The starting design is a 64-residue minibinder that rests its first helix and its strands against a DUF1566 domain-containing protein. Every structure and binding outcome here is computed, and none has been measured.

Target sequence: MKITRTMTIETNEIQIGDRIEVGHYTATCQKLVGEGLALFLLDQYLDKAMQMNKKNTNAGGYDASDLRKELNSGKILDEFAPLELVPFKNGDLLRLPFYGELFGHDDWYNSGAVEPDDCEQWPLMKERANRIAERKGESYEWGWIQNIRQGSATYFCIVDSDGNAYYWGASHSFGVRPAFLIKLS

Starting binder: MKKQIILELIFDPYDDEMFEKVDKILEALKASDFVESLKPTKTREGKIKVTITIDADKLEKALQ

The two are predicted to dock like this:
Amino acid sequence: MKITRTMTIETNEIQIGDRIEVGHYTATCQKLVGEGLALFLLDQYLDKAMQMNKKNTNAGGYDASDLRKELNSGKILDEFAPLELVPFKNGDLLRLPFYGELFGHDDWYNSGAVEPDDCEQWPLMKERANRIAERKGESYEWGWIQNIRQGSATYFCIVDSDGNAYYWGASHSFGVRPAFLIKLS
Amino acid sequence: MKKQIILELIFDPYDDEMFEKVDKILEALKASDFVESLKPTKTREGKIKVTITIDADKLEKALQ
Repeated sequence: MKITRTMTIETNEIQIGDRIEVGHYTATCQKLVGEGLALFLLDQYLDKAMQMNKKNTNAGGYDASDLRKELNSGKILDEFAPLELVPFKNGDLLRLPFYGELFGHDDWYNSGAVEPDDCEQWPLMKERANRIAERKGESYEWGWIQNIRQGSATYFCIVDSDGNAYYWGASHSFGVRPAFLIKLS
Repeated sequence: MKKQIILELIFDPYDDEMFEKVDKILEALKASDFVESLKPTKTREGKIKVTITIDADKLEKALQ
């Protein structure tokens, strides 16, 4: 069932699966996080593919990444401007999803291959198709995830075009699906 | 009309040693003026294929 709402309503009426417009993009509510907050993920990759880092290194993780800084730059934030974004605890307005949010803590994660996170899988992400996105209408795009692939000097995790986990060197450009918080009241 | 050379680099995604070599090769190619794009895809056989698009005129100049 596809739900499209065309009116503004009070925040306690937003549900997982609700979709909002973000410029020419759409975003879907993935989680109700308490204190009137809803977590959305963009349905498409941003038009611009981005490097995780200019240098091919995973040193400092996502927290130190060029991508994190650029995501929270005025240029990208302007595309979200109609929305009143609520900062995450670290002050960021936009972030990449974590591995756990997309895939849960699966066998590969538990083997030690993935930088640990304390995230639970978003209910909608149990469906592989929901982990797949287009960029500028193009199919078969790969996208960045925050987590480092452990045991490497350069790799971060990605979602491939089939909605499965993999990894790649940080200096490559891939799609970006920002997550963000909206206050419901 | 712009002339291009297409190179394809194909490897087993689960061969970690090979992936490290590929990662270094791609970094060297990114540093060049003549590479226009590097795009990974999956083959029907489950391999990764990186399609490397090269500007032929810039390559010729670099080889002079």

Below, Asn56 and all residues numbered above 100 are the target's, and the rest are the binder's. The binder's Phe11, Phe19, Leu26, Pro40, Ile48 and Val50 gather around the target's Trp168, on an aromatic surface that includes Trp142, Tyr155, Tyr166 and Tyr167. Hydrogen bonds and salt bridges complete the interface. Each candidate is made from, and compared with, the incumbent, the best design so far.

Does the binder attach better after Phe11→Val and Glu27→Asn? Phe11 rests on Trp168, while Glu27 touches Asn56 and hydrogen-bonds to Ser171.

Result: No, it is predicted to attach far less well. No reliable pose emerges, though the shorter side chains may fall short of their partners.

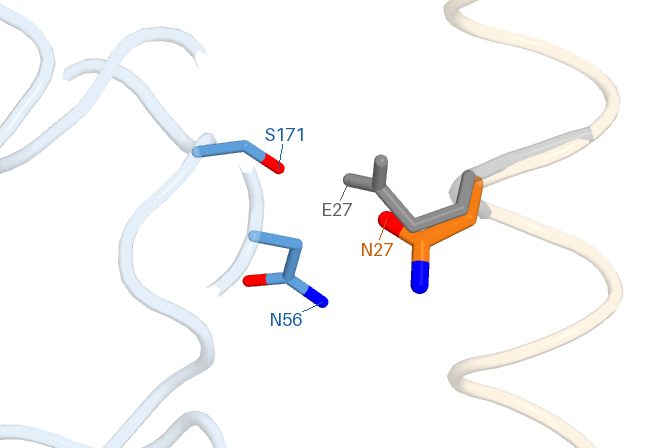
Glu27→Asn is overlaid on the earlier pose near Asn56 and Ser171, with the old side chain gray, the new orange and target residues blue. Each close-up shows one of several predicted models, with close polar atoms joined by dashes; only those that persist from model to model count as bonds in the text.

How do Leu26→Arg, Lys39→Glu, Thr41→Lys and Ile48→Val rate as a modification? Leu26 touches Trp168, Lys39 pairs with Glu141, Thr41 grazes Trp142, and Ile48 lies against Trp142, Tyr166 and Trp168.

Result: Very harmful, the prediction suggests. Positions 41 and 48 keep their contacts, but Arg26 leaves Trp168 to bond with Asn56 and Ser171, and Glu39 loses the salt bridge. Lost packing and a reversed charge are plausible causes.

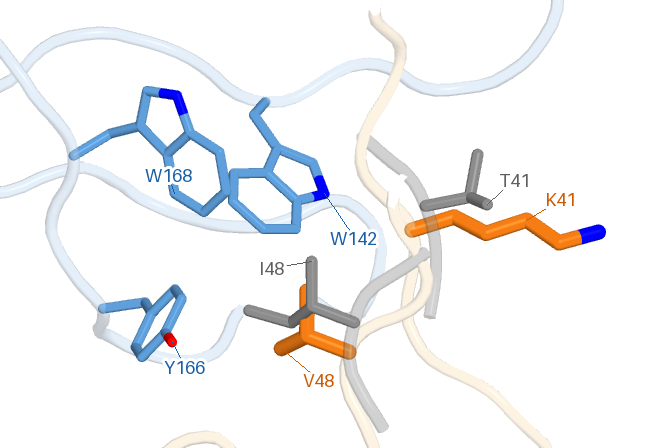
Ile48→Val and Thr41→Lys are shown with Trp142, Tyr166 and Trp168.

Would Asp16→Glu and Phe19→His strengthen the grip? Asp16 pairs with Arg149 and bonds to Tyr167, while Phe19 nestles among Tyr155, Tyr166, Tyr167 and Trp168.

Result: Yes, predicted binding strengthens, and both substitutions are kept. Glu16 retains only the salt bridge. His19 keeps the aromatic contacts and adds hydrogen bonds to Tyr166 and, through its backbone, Tyr155. A polar ring may suit these tyrosines, though neither substitution is tested alone.

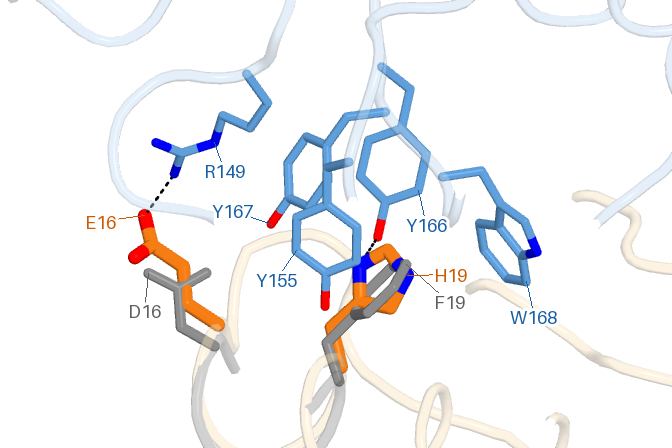
Phe19→His and Asp16→Glu appear with Arg149, Tyr155, Tyr166, Tyr167 and Trp168.

Consider Glu16→Asn, His19→Gly, Glu27→Asp and Lys30→Gly. Glu16 pairs with Arg149, His19 sits among the aromatic rings, and Glu27 and Lys30 bond to Ser171. Does this candidate raise, lower or preserve binding?

Result: It lowers predicted binding sharply, leaving no dependable pose. The glycines remove contacting side chains and may also loosen the helix.

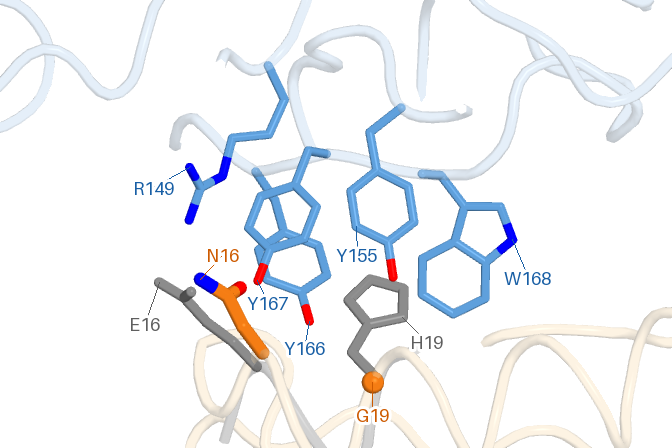
His19→Gly and Glu16→Asn are overlaid on the earlier pose near Arg149, Tyr166 and Tyr167.

What are Asp23→Gln, Leu38→Ile, Ile48→Val and Leu59→Phe likely to do? Asp23, on the first helix, bonds to Asn56 and Thr154 and touches Tyr155. On the strands, Leu38 grazes His172 and Ile48 meets Trp142, Tyr166 and Trp168. Leu59, on the second helix, has no lasting target contact.

Result: They likely enhance binding, by prediction, and all four enter the incumbent. Gln23 lies against Tyr155 and Trp168, Ile38 settles on His172, Val48 keeps the same partners, and Phe59 stays uninvolved. Lys39 switches from Glu141 to Glu138 and the Ser139 backbone. Closer packing at 23 and 38 may explain the gain.

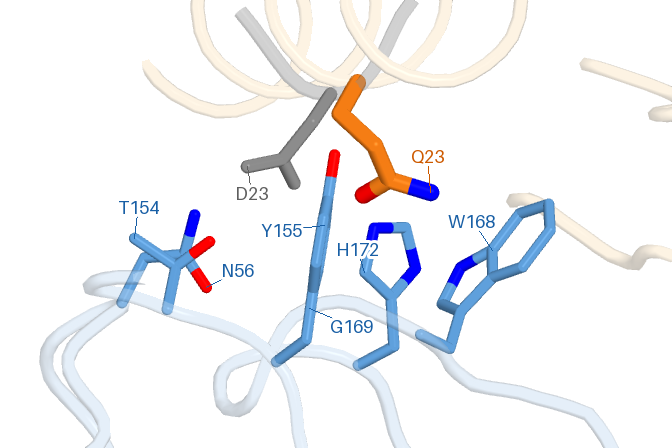
Asp23→Gln is shown with Asn56, Thr154, Tyr155 and Trp168.

Do His19→Val, Gln23→Leu, Lys30→Ser and Pro40→Trp make the binder bind better? His19 bonds to Tyr166 and Lys30 to Ser171, Gln23 touches Tyr155 and Trp168, and Pro40 fits against Trp142, Trp168 and Phe174.

Result: No, modelled binding is far worse, and the binder cannot be placed reliably. Tryptophan may be too bulky for the proline's site, while valine lacks histidine's ring and side-chain hydrogen bonding.

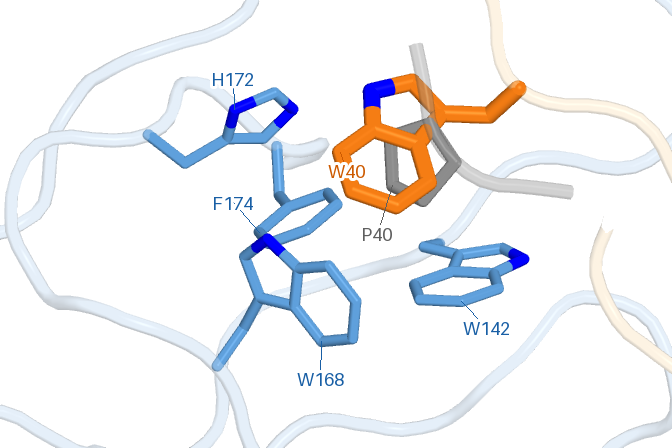
Pro40→Trp appears with Trp142, Trp168, His172 and Phe174.

Is attachment better after Glu20→Trp, Glu27→Asn, Lys42→Arg and Val48→Phe? Glu20 bonds to Tyr155, Glu27 to Asn56 and Ser171, and Lys42 pairs with Asp160. Val48 touches Trp142, Tyr166 and Trp168.

Result: No, the candidate is expected to attach far less well. With no trustworthy pose, crowding by the two large rings is only a guess.

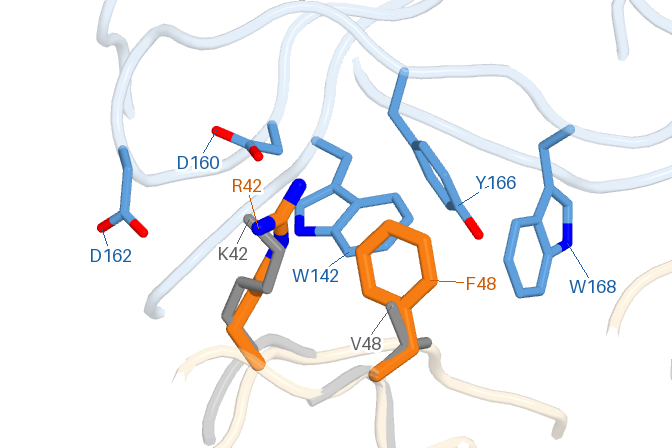
Val48→Phe and Lys42→Arg are overlaid on the earlier pose near Trp142, Asp160, Tyr166 and Trp168.

How would you rate Gln23→Ile with Glu27→Asp? Gln23 leans on Tyr155 and Trp168, and Glu27 bonds to Asn56 and Ser171.

Result: Harmful to predicted binding, most likely. Ile23 keeps Trp168 but loses Tyr155, and Asp27 still touches Asn56 but bonds only to Ser171. Both helix positions may need the reach of a longer side chain.

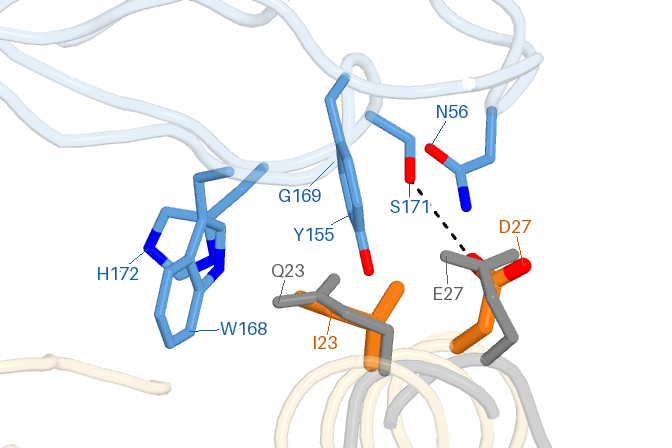
Gln23→Ile and Glu27→Asp are shown with Asn56, Tyr155, Trp168 and Ser171.

Would Phe11→Tyr and Lys39→Thr tighten the grip? Phe11, on the first strand, rests on Trp168, and Lys39, on the second, holds Glu138 and the Ser139 backbone.

Result: No, computed binding stays roughly where it was, and the incumbent stands. Tyr11 only brushes Tyr166 and Trp168, Thr39 loses its partners, and Glu27 releases Ser171. New contacts, from His19 to the Tyr167 backbone and Lys42 to Trp142, may compensate.

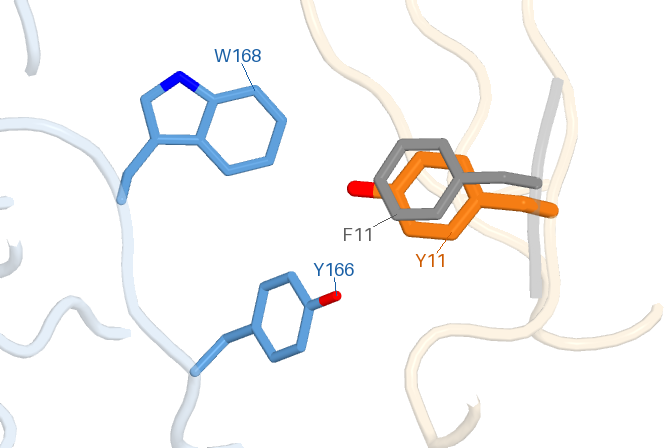
Phe11→Tyr appears with Tyr166 and Trp168.

Take Glu16→Asn, His19→Gly, Glu27→Asp and Val48→Ile. Glu16 pairs with Arg149, Glu27 bonds to Asn56 and Ser171, and His19 and Val48 both touch Tyr166 and Trp168. Is binding raised, lowered or preserved?

Result: It is greatly lowered in the model. Asn16 loses the salt bridge, Gly19 hardly reaches the tyrosines, Asp27 bonds only to Asn56, and Ile48 slips off Trp168. Stripping the helix of its anchors probably unsettles the wider interface.

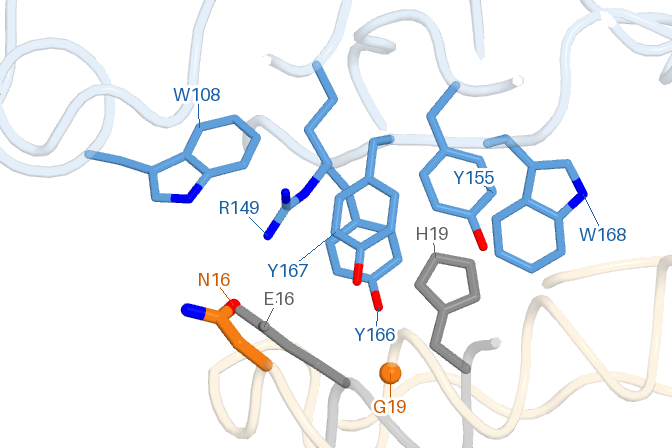
His19→Gly and Glu16→Asn are shown with Trp108, Arg149, Tyr166 and Tyr167.

What is the likely effect of His19→Arg and Val48→Glu? Both old residues lie against Tyr166 and Trp168, with His19 also on Tyr167 and Val48 on Trp142.

Result: They are predicted to diminish binding severely, and no clear pose forms. Burying charged groups against this aromatic surface is probably costly.

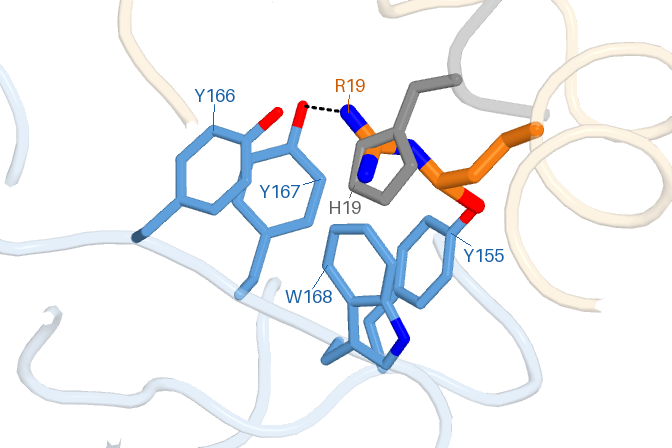
His19→Arg appears with Tyr155, Tyr166, Tyr167 and Trp168.

Does binding go up with Pro13→Val, Glu16→Trp, His19→Val and Lys39→Gln? Pro13, in a loop, touches Tyr166 and bonds to it through the backbone. His19 also bonds to Tyr166, while Glu16 pairs with Arg149 and Lys39 with Glu138.

Result: No, predicted binding is much worse. Val13 preserves the loop's contacts, but Trp16 and Val19 touch only Tyr167, and Gln39 merely skims Tyr140. Losing both salt bridges along with the histidine's contacts is the likely cost.

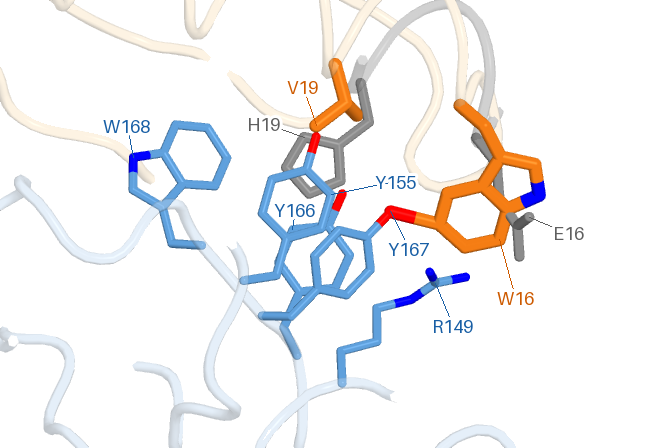
His19→Val and Glu16→Trp are shown with Arg149, Tyr166, Tyr167 and Trp168.

Could you say whether the binder attaches better after Phe11→Tyr, Tyr14→Lys and Ser32→Thr? Phe11 rests on Trp168, while the loop residues Tyr14 and Ser32 make no lasting target contact.

Result: Yes, it is predicted to attach better, and this candidate becomes the incumbent. Tyr11 brushes Tyr166 and Trp168, and His19 gains a bond to the Tyr167 backbone, as in the earlier Tyr11 candidate that brought no gain. Lys14 and Thr32 stay off the target, so the contacts do not fully explain the improvement.

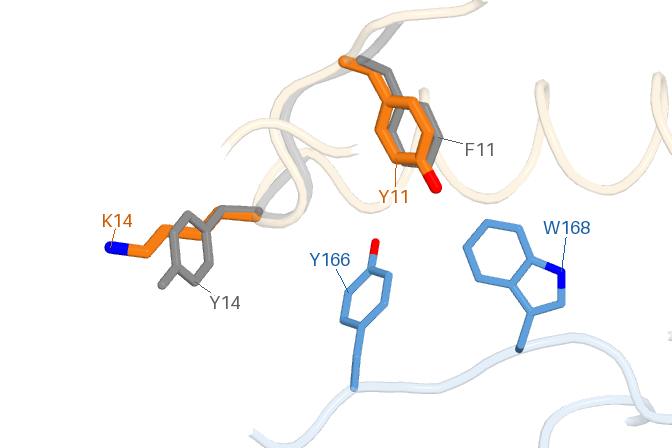
Phe11→Tyr and Tyr14→Lys appear with Tyr166 and Trp168.

How do Gln23→Asp and Ile38→Leu rate? Gln23 touches Tyr155 and Trp168 and now bonds to the Gly169 backbone, while Ile38 rests on His172.

Result: Very harmful, by prediction. Asp23 keeps Tyr155 but trades Trp168 and Gly169 for Asn56 and His172, Leu38 loses contact, and Lys39 returns to Glu141, near the like-charged Arg135. Since both substitutions restore starting residues, Gln23 and Ile38 probably contributed to the earlier gain, though their shares are unknown.

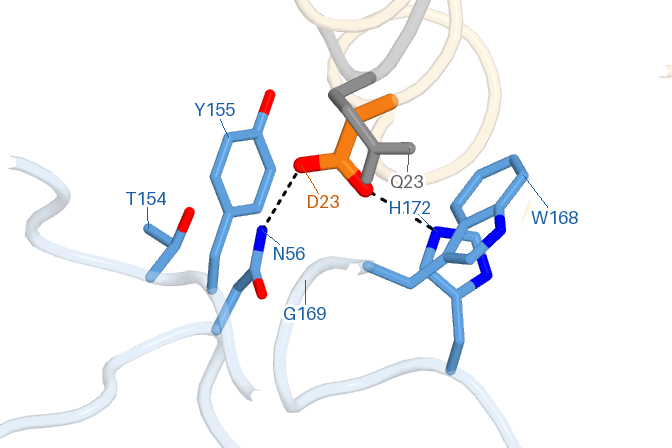
Gln23→Asp is shown with Asn56, Tyr155, Trp168, Gly169 and His172.

Would His19→Met, Glu20→Gly, Glu27→His and Lys42→Arg strengthen the hold? His19 bonds to Tyr166 and the Tyr167 backbone, Glu20 to Tyr155 and Glu27 to Ser171, while Lys42 pairs with Asp160.

Result: No, the modelled grip weakens drastically, with no convincing pose. Methionine cannot reproduce histidine's hydrogen bonds, and glycine may destabilize the helix.

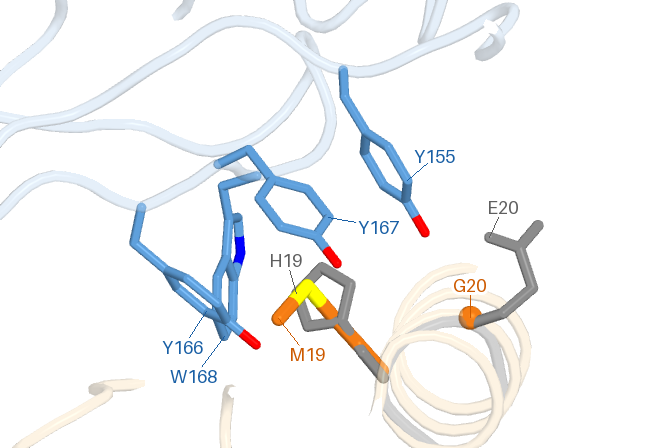
His19→Met and Glu20→Gly are overlaid on the earlier pose near Tyr155, Tyr166, Tyr167 and Trp168.

Consider Glu16→Phe and Pro40→Ala, where Glu16 pairs with Arg149 and Pro40 meets Trp142, Trp168 and Phe174. Do they raise, lower or preserve binding?

Result: They roughly preserve predicted binding and are not carried forward. Phe16 lies against Tyr166 and Tyr167, and Ala40 keeps both tryptophans. The new aromatic packing may offset the lost salt bridge.

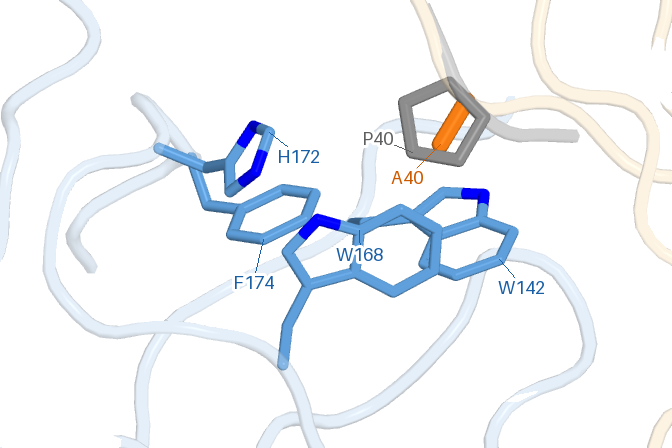
Pro40→Ala appears with Trp142, Trp168, His172 and Phe174.

What are Glu20→Tyr, Lys39→Glu and Pro40→Gln likely to do? Glu20 bonds to Tyr155, Lys39 holds Glu138 and Ser139, and Pro40 sits against Trp142, Trp168 and Phe174.

Result: They are expected to diminish binding greatly, and the pose is uncertain. Glu39 may be repelled by the target's acidic loop, and glutamine may fit poorly in the proline's aromatic niche.

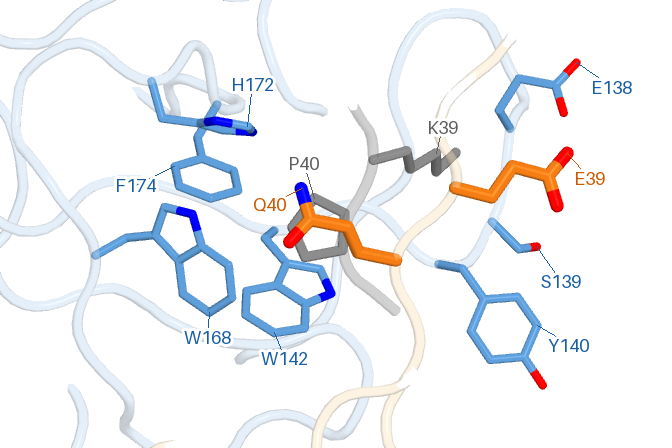
Pro40→Gln and Lys39→Glu are shown with Glu138, Ser139, Trp142, Trp168 and Phe174.

The best design overall carries Phe11→Tyr, Tyr14→Lys, Asp16→Glu, Phe19→His, Asp23→Gln, Ser32→Thr, Leu38→Ile, Ile48→Val and Leu59→Phe. It is predicted to bind far better than the starting design, with a confidently modelled interface.

Final binder: MKKQIILELIYDPKDEEMHEKVQKILEALKATDFVESIKPTKTREGKVKVTITIDADKFEKALQ

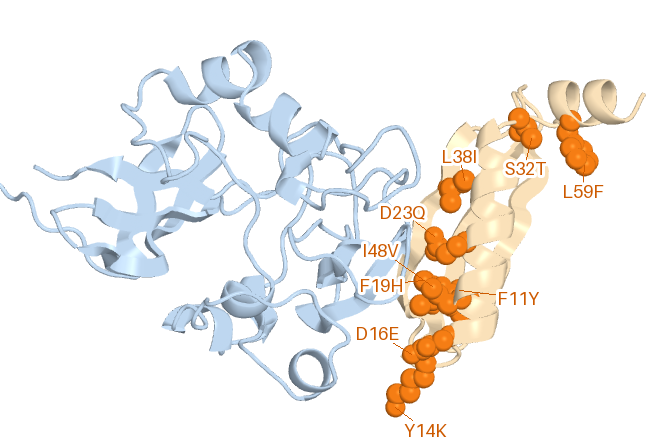
The final complex shows the target in pale blue and the binder in pale orange, with side chains that differ from the start as orange spheres.

What does this target want from a binder? The predictions favor close cover of the target's Trp168 and its aromatic neighbors. On the binder's helix, that means a hydrogen-bonding ring at 19 (histidine), a long, neutral polar side chain at 23 (glutamine) and leucine at 26. On the strands, it means compact nonpolar residues: proline or alanine at 40, valine at 48 and 50, and isoleucine at 38 against His172.

Around this core, the favored design bonds the Pro13 backbone to Tyr166, Glu20 to Tyr155, and Glu27 and Lys30 to Ser171. It also pairs Glu16 with Arg149, Lys39 with Glu138 and Lys42 with Asp160, although the salt bridges at 16 and 39 are each absent from a candidate that fares about as well as its incumbent.

Because the substitutions come in groups, blame is shared, but the predictions discourage glycine in the helix, replacing His19, shortening Gln23 or Glu27, large side chains at 40 or 48, charge at 26 or 48, and an acidic residue at 39.